# Reshaping a minibinder against a DjlA domain protein

The target is a co-chaperone DjlA N-terminal domain-containing protein from Bacteroidota.

Target sequence: MSSFSHIFDSGEQARQKGHFRNLVMLARVDGKVSLAENQLLKRIATKLSLTDEQVAEICENPDDYPFIPPVTREERYERFIQLIQLLGVDGNMDENETKLVRRLGIELGFTPERIDEKFPIILEHLRKGMNREEVIRIVI

Starting binder sequence: DEEEEEEYRMRFLIQKVFSLLSIIDQLEKILEDDDDDAVEVIEKLIKWLRPVIRELFRIMAQQ

Modelled complex:
């Protein structure tokens, strides 16, 4: 526990800090990520309402800011739909990739039955050009 | 054993994928707020993040 204010973070603040922490760690893994320089990270932190002190704290103490998975049904659907949108809209998922999407859905908190029901519906509507908010309203 | 270590690594990678997707979602919301100074930079970051996530997914699917 690195700062007093950290222990009183709301659930959303803690999740946003974990997301920012992972962005920082990703930006520092490969020198080919020069587009994610400190200036960009500072702008992102500002949009997430993180102060310079909070950013420095996250960078120096990443283990204090773990990833926190989505907790609401809407958040779970948003992430699942986003995943399918990124990976499946072009229609080229093989069997192993399909199995991995199922595994990712289980990690989000869906049952296998719910995944099998919703996945083809989600993919169909995304391929028709619907955005994520529209698809959520159909499948939630 | 080796299978248990692979499963632990897979769960770690899964959490990274979801975190990166959430970051893209937040960046897209920033673009909706119309911050002219940041638009090009944010668009480049999103363009970079999407293939990174796809490559992570491909690596994970081969496990």
């Amino acid at each position: 526990m690195s700062s007093f204010s950290h222990i009183f973070d709301s659930g959303e603040q803690a999740r946003q800090k974990g997301h920012f922490r992972n962005l920082v760690m990703l930006a520092r893994v490969d020198g080919k990520v020069s587009l994610a320089e400190n200036q960009l990270l500072k702008r992102i932190a500002t949009k997430l309402s993180l102060t310079d002190e909070q950013v420095a704290e996250i960078c120096e103490n990443p283990d204090d800011y773990p990833f926190i998975p989505p907790v609401t049904r809407e958040e779970r659907y948003e992430r699942f739909i986003q995943l399918i949108q990124l990976l499946g809209v072009d229609g080229n998922m093989d069997e192993n990739e399909t199995k991995l999407v199922r595994r990712l859905g289980i990690e989000l908190g869906f049952t296998p039955e719910r995944i099998d029901e919703k996945f083809p519906i989600i993919l169909e509507h995304l391929r028709k050009g619907m955005n994520r908010e529209e698809v959520i309203r159909i499948v939630i | 054993d080796e299978e248990e270590e692979e499963e632990y690594r897979m769960r770690f990678l899964i959490q990274k994928v979801f975190s990166l997707l959430s970051i893209i979602d937040q960046l897209e919301k920033i673009l909706e707020d119309d911050d002219d100074d940041a638009v090009e930079v944010i668009e480049k970051l999103i363009k970079w993040l999407r293939p990174v996530i796809r490559e992570l997914f491909r690596i994970m699917a081969q496990q």

Every structure and every effect on binding described here is a computational prediction, not a measurement.

## The middle of the interface

The first mutant, F18D, changes the binder's Phe18, which sits on helix 1 against the target's Phe67, Leu104 and Leu108. It is predicted to fall far short of the baseline, here the starting design, and no reliable bound arrangement emerges. The likely trouble is that aspartate gives up a broad nonpolar surface and asks a charged group to shed its water among greasy neighbours.

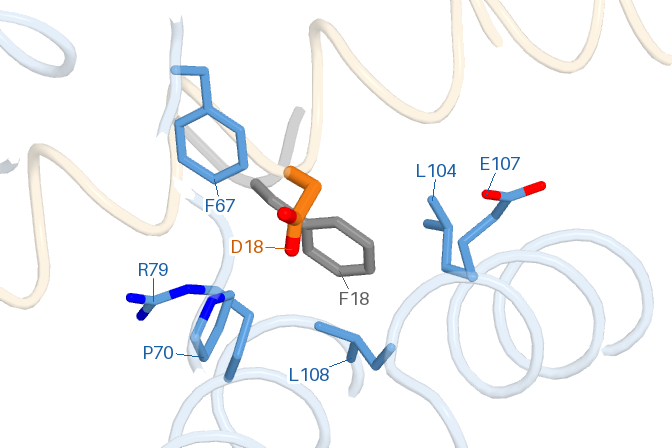
F18D near the target's Phe67, Leu104 and Leu108, with the old side chain in gray, the new one in orange and target residues in blue. Only one of the repeated predictions is pictured each time, with dashes for its possible hydrogen bonds; the description keeps to bonds found in a majority of the models.

F18N replaces the same ring, in the same hydrophobic patch, with a neutral amide. As a result, predicted affinity is lost, though less than with aspartate. The binder's placement is again uncertain, but the comparison suggests that a small polar side chain is costly here even without a charge.

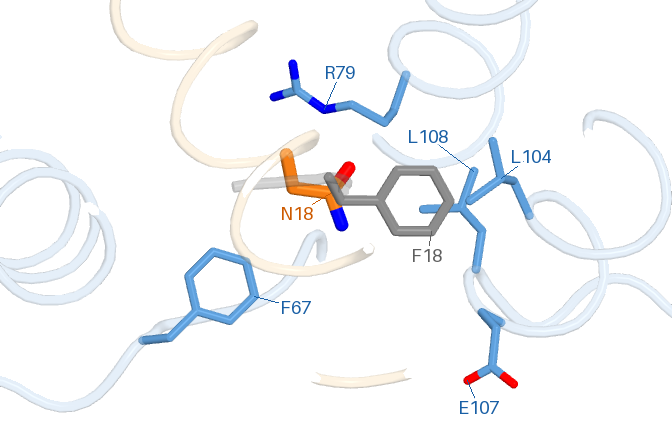
F18N with the target's Phe67, Arg79, Leu104, Glu107 and Leu108.

On binder helix 2, W48E changes Trp48, which has no consistent partner on the target in this baseline. At a first look, the prediction seems binding-neutral, and the change is not kept. The glutamate only grazes target Leu40. Other contacts shuffle: binder Ser22 gains a hydrogen bond to target His19, and binder Phe57 trades target Glu97 for Leu83. The tryptophan apparently contributes little in this arrangement.

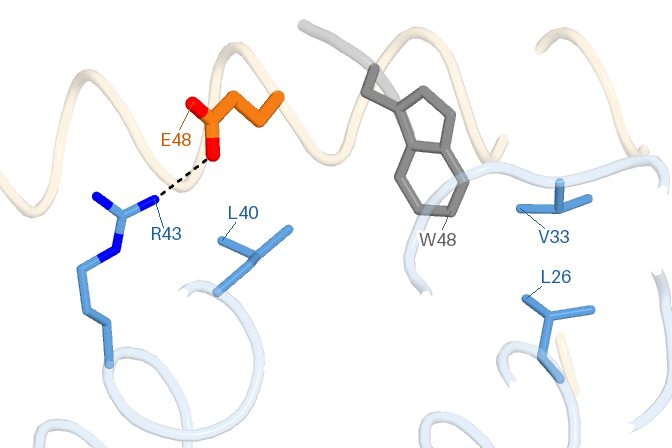
W48E with the target's Leu26, Val33, Leu40 and Arg43.

Back on helix 1, F18R puts a long, positive side chain where the ring meets target Phe67, Leu104 and Leu108. With it installed, the design is expected to be a far inferior binder, and the complex cannot be modelled with confidence. One might imagine arginine reaching the nearby target Glu107, but any such attraction presumably fails to repay the cost of a charge in this patch.

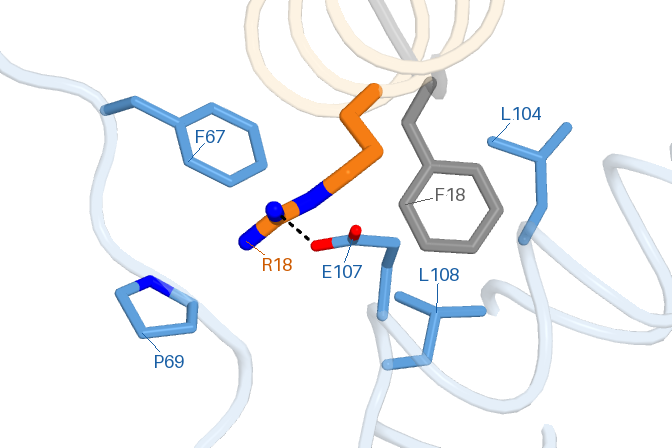
F18R with the target's Phe67, Leu104, Glu107 and Leu108.

L21W enlarges binder Leu21, which rests on target Gln82 and Leu83 and shares a backbone hydrogen bond with that glutamine. The mutant underperforms the baseline by a wide computed margin, leaving no trustworthy contacts to inspect. Since tryptophan is also hydrophobic, size or shape is the probable problem: a rigid indole may not fit where leucine does.

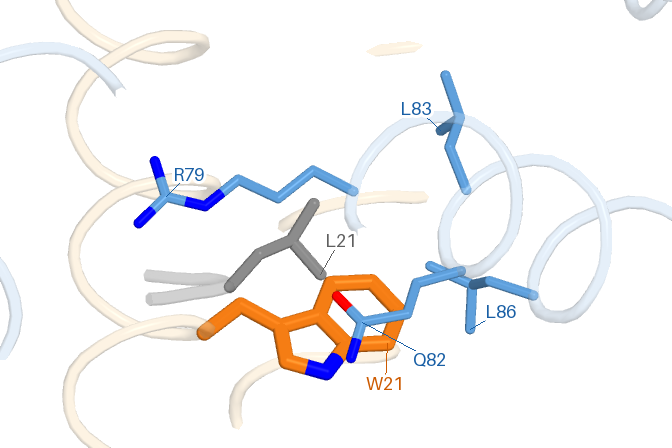
L21W with the target's Arg79, Gln82, Leu83 and Leu86.

I23Y changes binder Ile23, which lies against target His19 and Leu23. The result is a loss of predicted affinity. Where the tyrosine settles is unclear, though its longer ring could crowd the site or bury a hydroxyl without a partner.

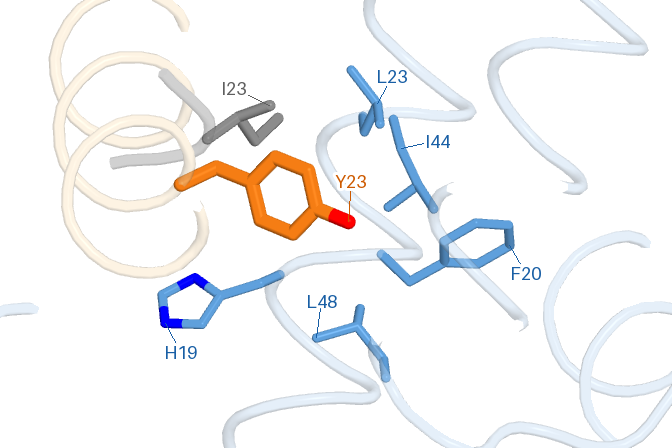
I23Y with the target's His19, Phe20, Leu23, Ile44 and Leu48.

## Around the target's Arg43 and Leu48

Q26D shortens and charges binder Gln26, a helix 1 residue that just brushes target Gln16 and Leu48. It seems to make no real difference to modelled binding, so the starting design remains the baseline. The aspartate forms a hydrogen bond to target His19, while binder Ser19 loses its own bond to that histidine. This looks like one interaction exchanged for another, with no net gain.

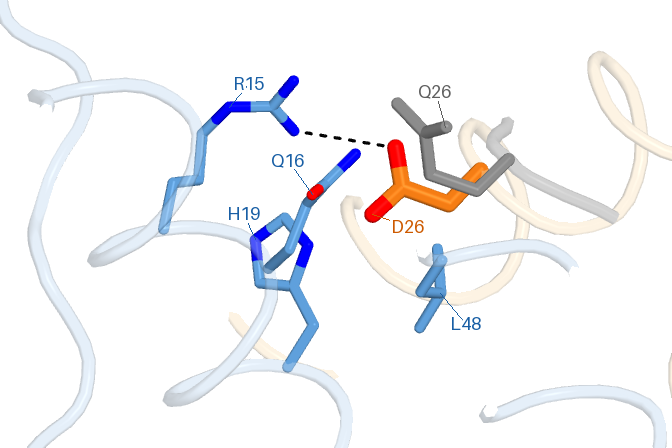
Q26D with the target's Arg15, Gln16, His19 and Leu48.

V41K alters Val41 on binder helix 2, which makes glancing contact with target Arg43. With lysine in place, the design is predicted to be a poorer binder, with no well-defined position on the target. Repulsion from that arginine is plausible, as is the loss of a compact nonpolar group near target Leu40.

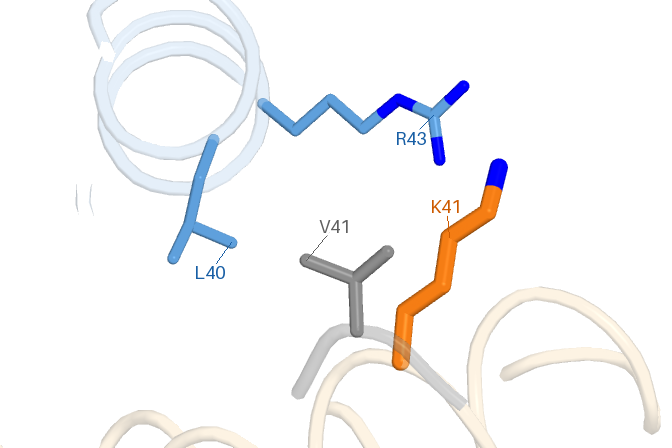
V41K, laid onto the baseline's pose, with the target's Leu40 and Arg43.

One turn earlier, A38R replaces binder Ala38, which makes no lasting contact with the target. The prediction puts this mutant behind the baseline and offers no dependable geometry. The target's Lys42, Arg43 and Lys47 make the neighbourhood positive, so an added arginine may be repelled even from a position where alanine touches little.

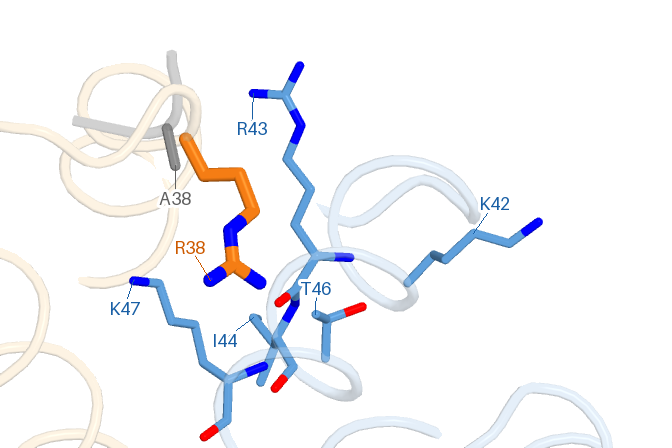
A38R, laid onto the baseline's pose, with the target's Lys42, Arg43, Ile44 and Lys47.

## The start of helix 1

Q15K changes binder Gln15, which leans on target Phe67. Computed affinity drops as a result, and the binding mode becomes uncertain. Target Glu107 is nearby, yet an opposite charge in the vicinity is evidently not enough. Perhaps the neutral amide is easier to accommodate beside the aromatic ring.

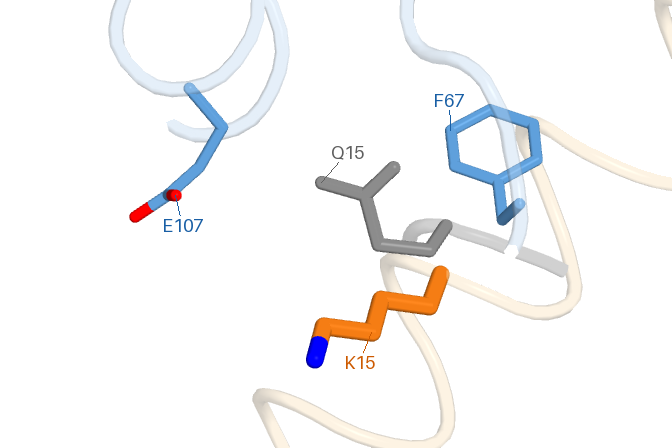
Q15K with the target's Phe67 and Glu107.

R11D reverses the charge of binder Arg11, which forms a salt bridge with target Glu107 but also lies close to the positive target Arg103. This seems to hurt predicted binding badly, and no convincing complex forms. The likely reading is that attraction to the glutamate turns into repulsion, although aspartate's short reach could also matter.

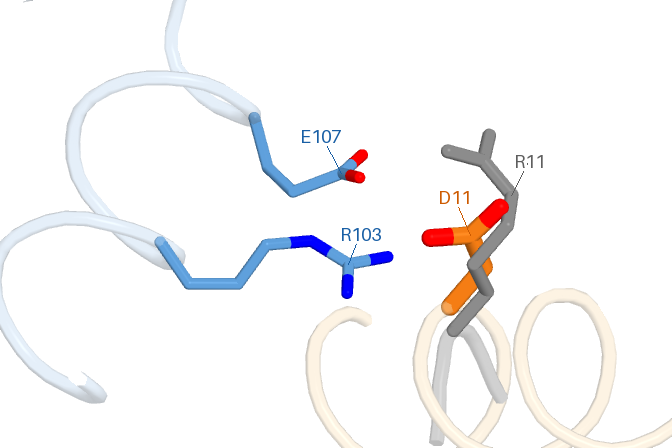
R11D, superposed on the baseline's pose, with the target's Arg103 and Glu107.

R11E places a longer acid by the same pair, target Arg103 and Glu107. With glutamate installed, the design is again expected to be a far weaker binder, and its placement is just as doubtful. The extra methylene rescues nothing, which suggests that pairing with target Glu107 matters more than relieving the repulsion between the arginines.

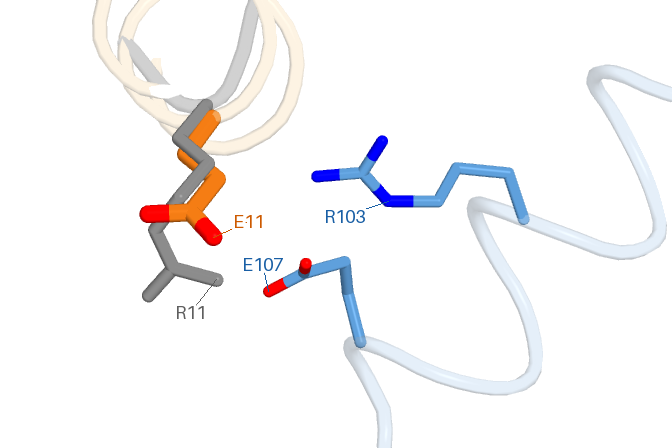
R11E, superposed on the baseline's pose, with the target's Arg103 and Glu107.

## The start of helix 2 and the faces of helix 1

D35W puts a large aromatic residue in place of Asp35, which sits at the start of binder helix 2 and has no regular contact with the target. The mutant is predicted to outperform the baseline by a wide margin, and it becomes the new baseline.

The tryptophan has no regular contact either, and the differences appear elsewhere. Binder Ser22 gains a hydrogen bond to target His19, while binder Ile23 and Leu27 settle against target Leu48 and Lys47, respectively. Binder Lys16 is no longer close to the like-charged target Arg21. At target Leu86, the packing of binder Arg50 and a hydrogen bond from binder Arg54 are lost. The binder may be seated a little differently, but these contacts do not explain how the change causes that. The shifts at binder Ser22 and Lys16 also accompany the neutral W48E, so they are unlikely to account for the gain alone.

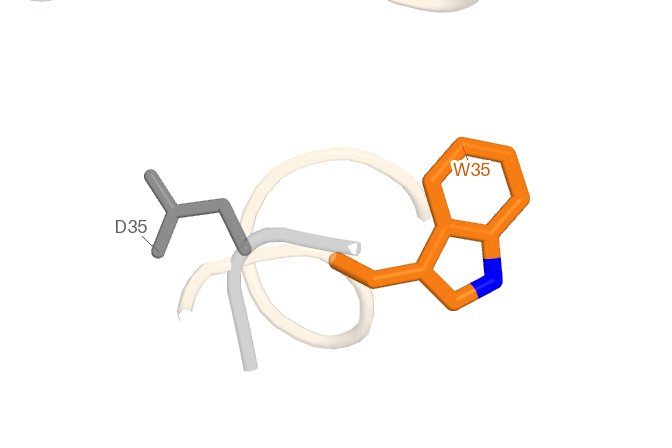
D35W, with the old binder laid onto the new pose and no target residue near enough to draw.

With D35W carried forward, F18I substitutes a branched aliphatic side chain for the ring that contacts target Phe67, Leu104 and Leu108. Predicted affinity is gained, and D35W+F18I becomes the baseline.

Binder Ile18 keeps those partners and also reaches target Arg79 and Glu107. Binder Arg11 and Gln15 now press against that glutamate, with Gln15 adding a hydrogen bond to it. Unlike aspartate, asparagine and arginine, isoleucine keeps the patch nonpolar, and its smaller bulk relative to phenylalanine may let helix 1 sit closer. The position appears to need hydrophobicity without needing a ring.

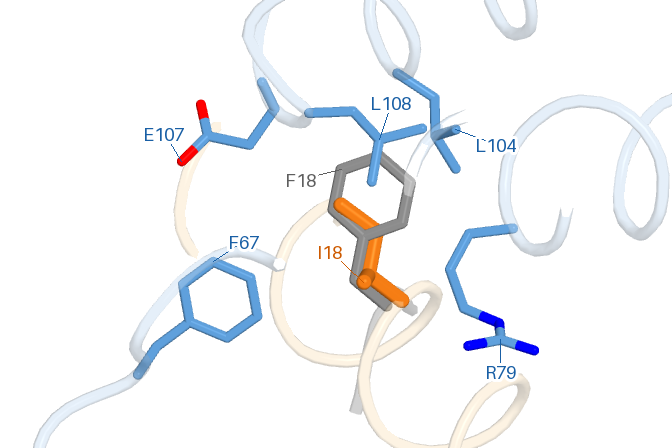
F18I with the target's Phe67, Arg79, Leu104, Glu107 and Leu108.

R9K exchanges one basic residue for another at binder Arg9, a helix 1 position with no persistent target partner. The change seems neutral for computed binding and is not carried forward. Lysine finds no partner either, and keeping the same charge outside the interface probably leaves the target little to notice.

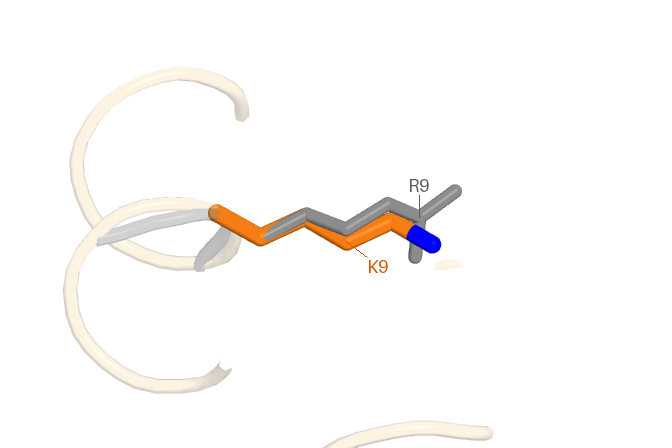
R9K, with no target residue close enough to be shown.

## Along helix 2

M60A trims binder Met60, near the end of helix 2, where it lies across target Lys99, Leu100 and Arg103. With alanine installed, the design is expected to be an inferior binder. Only a faint contact with target Lys99 remains at this position. Methionine's length probably lets it cover the leucine and the aliphatic stems of the basic residues, which a methyl group cannot do.

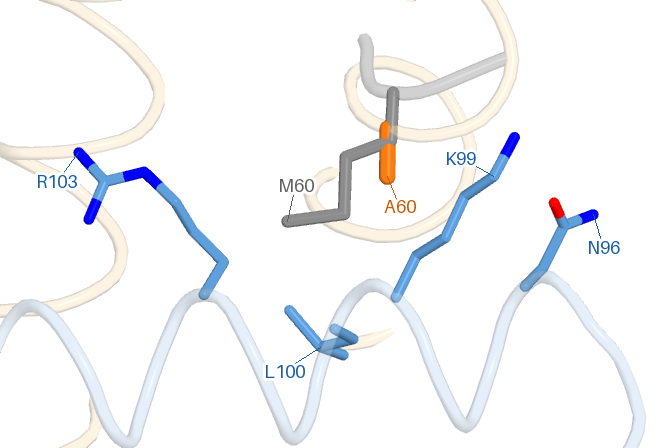
M60A with the target's Asn96, Lys99, Leu100 and Arg103.

L45E introduces an acid at binder Leu45, which in this baseline nestles against target Leu23 and Ile44. The mutant is predicted to underperform the baseline severely, and it cannot be placed on the target with any assurance. Although basic target residues lie along this stretch, the immediate partners are hydrophobic, so the change likely both removes packing and buries a charge.

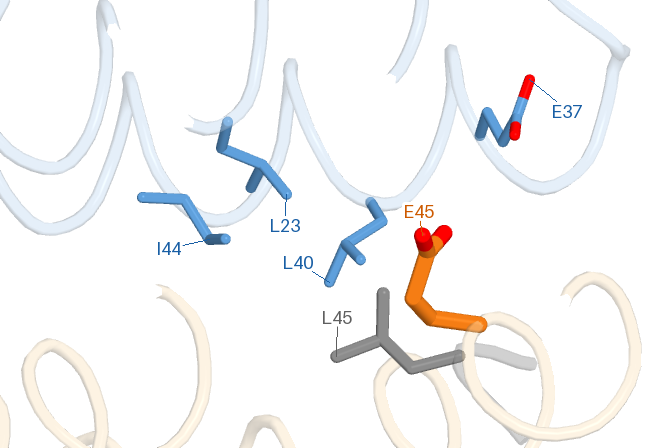
L45E with the target's Leu23, Glu37, Leu40 and Ile44.

## The interface as a whole

The best design is D35W+F18I, which is predicted to bind far better than the starting design.

Final binder sequence: DEEEEEEYRMRFLIQKVISLLSIIDQLEKILEDDWDDAVEVIEKLIKWLRPVIRELFRIMAQQ

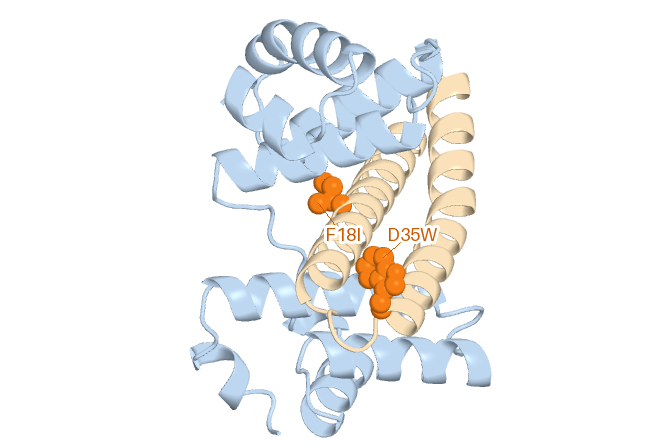
The final complex, with the target in pale blue, the binder in pale orange and the side chains changed by D35W+F18I as orange spheres.

The predictions favor a binder that meets the target's hydrophobic patches with medium-sized nonpolar side chains. On helix 1, that means Ile18 against target Phe67, Leu104 and Leu108, Leu21 against target Gln82 and Leu83, and Ile23 against target His19 and Leu23. On helix 2, it means Leu45 against target Leu23 and Ile44, and the reach of Met60 toward target Leu100.

Among polar residues, they favor binder Arg11 and Gln15 beside target Glu107. The final model also has binder Ser19 and Ser22 hydrogen bonding to target His19, binder Asp25 and Glu28 pairing with target Arg132, and binder Asp37 and Glu40 pairing with target Arg43, though no mutant tests those positions. Tryptophan is strongly favored over aspartate at binder position 35, apparently for an indirect reason. Binder positions 9, 26 and 48 tolerate the changes tried, but Trp48 contacts a patch around target Leu23, Leu40 and Leu41 in the final model, and Gln26 bonds to target Gln16, so their earlier tolerance may not carry over.

The predictions argue against polar or charged residues at binder position 18, acids at 11 or 45, bulky aromatics at 21 or 23, added positive charge at 15, 38 or 41, and cutting Met60 back to alanine.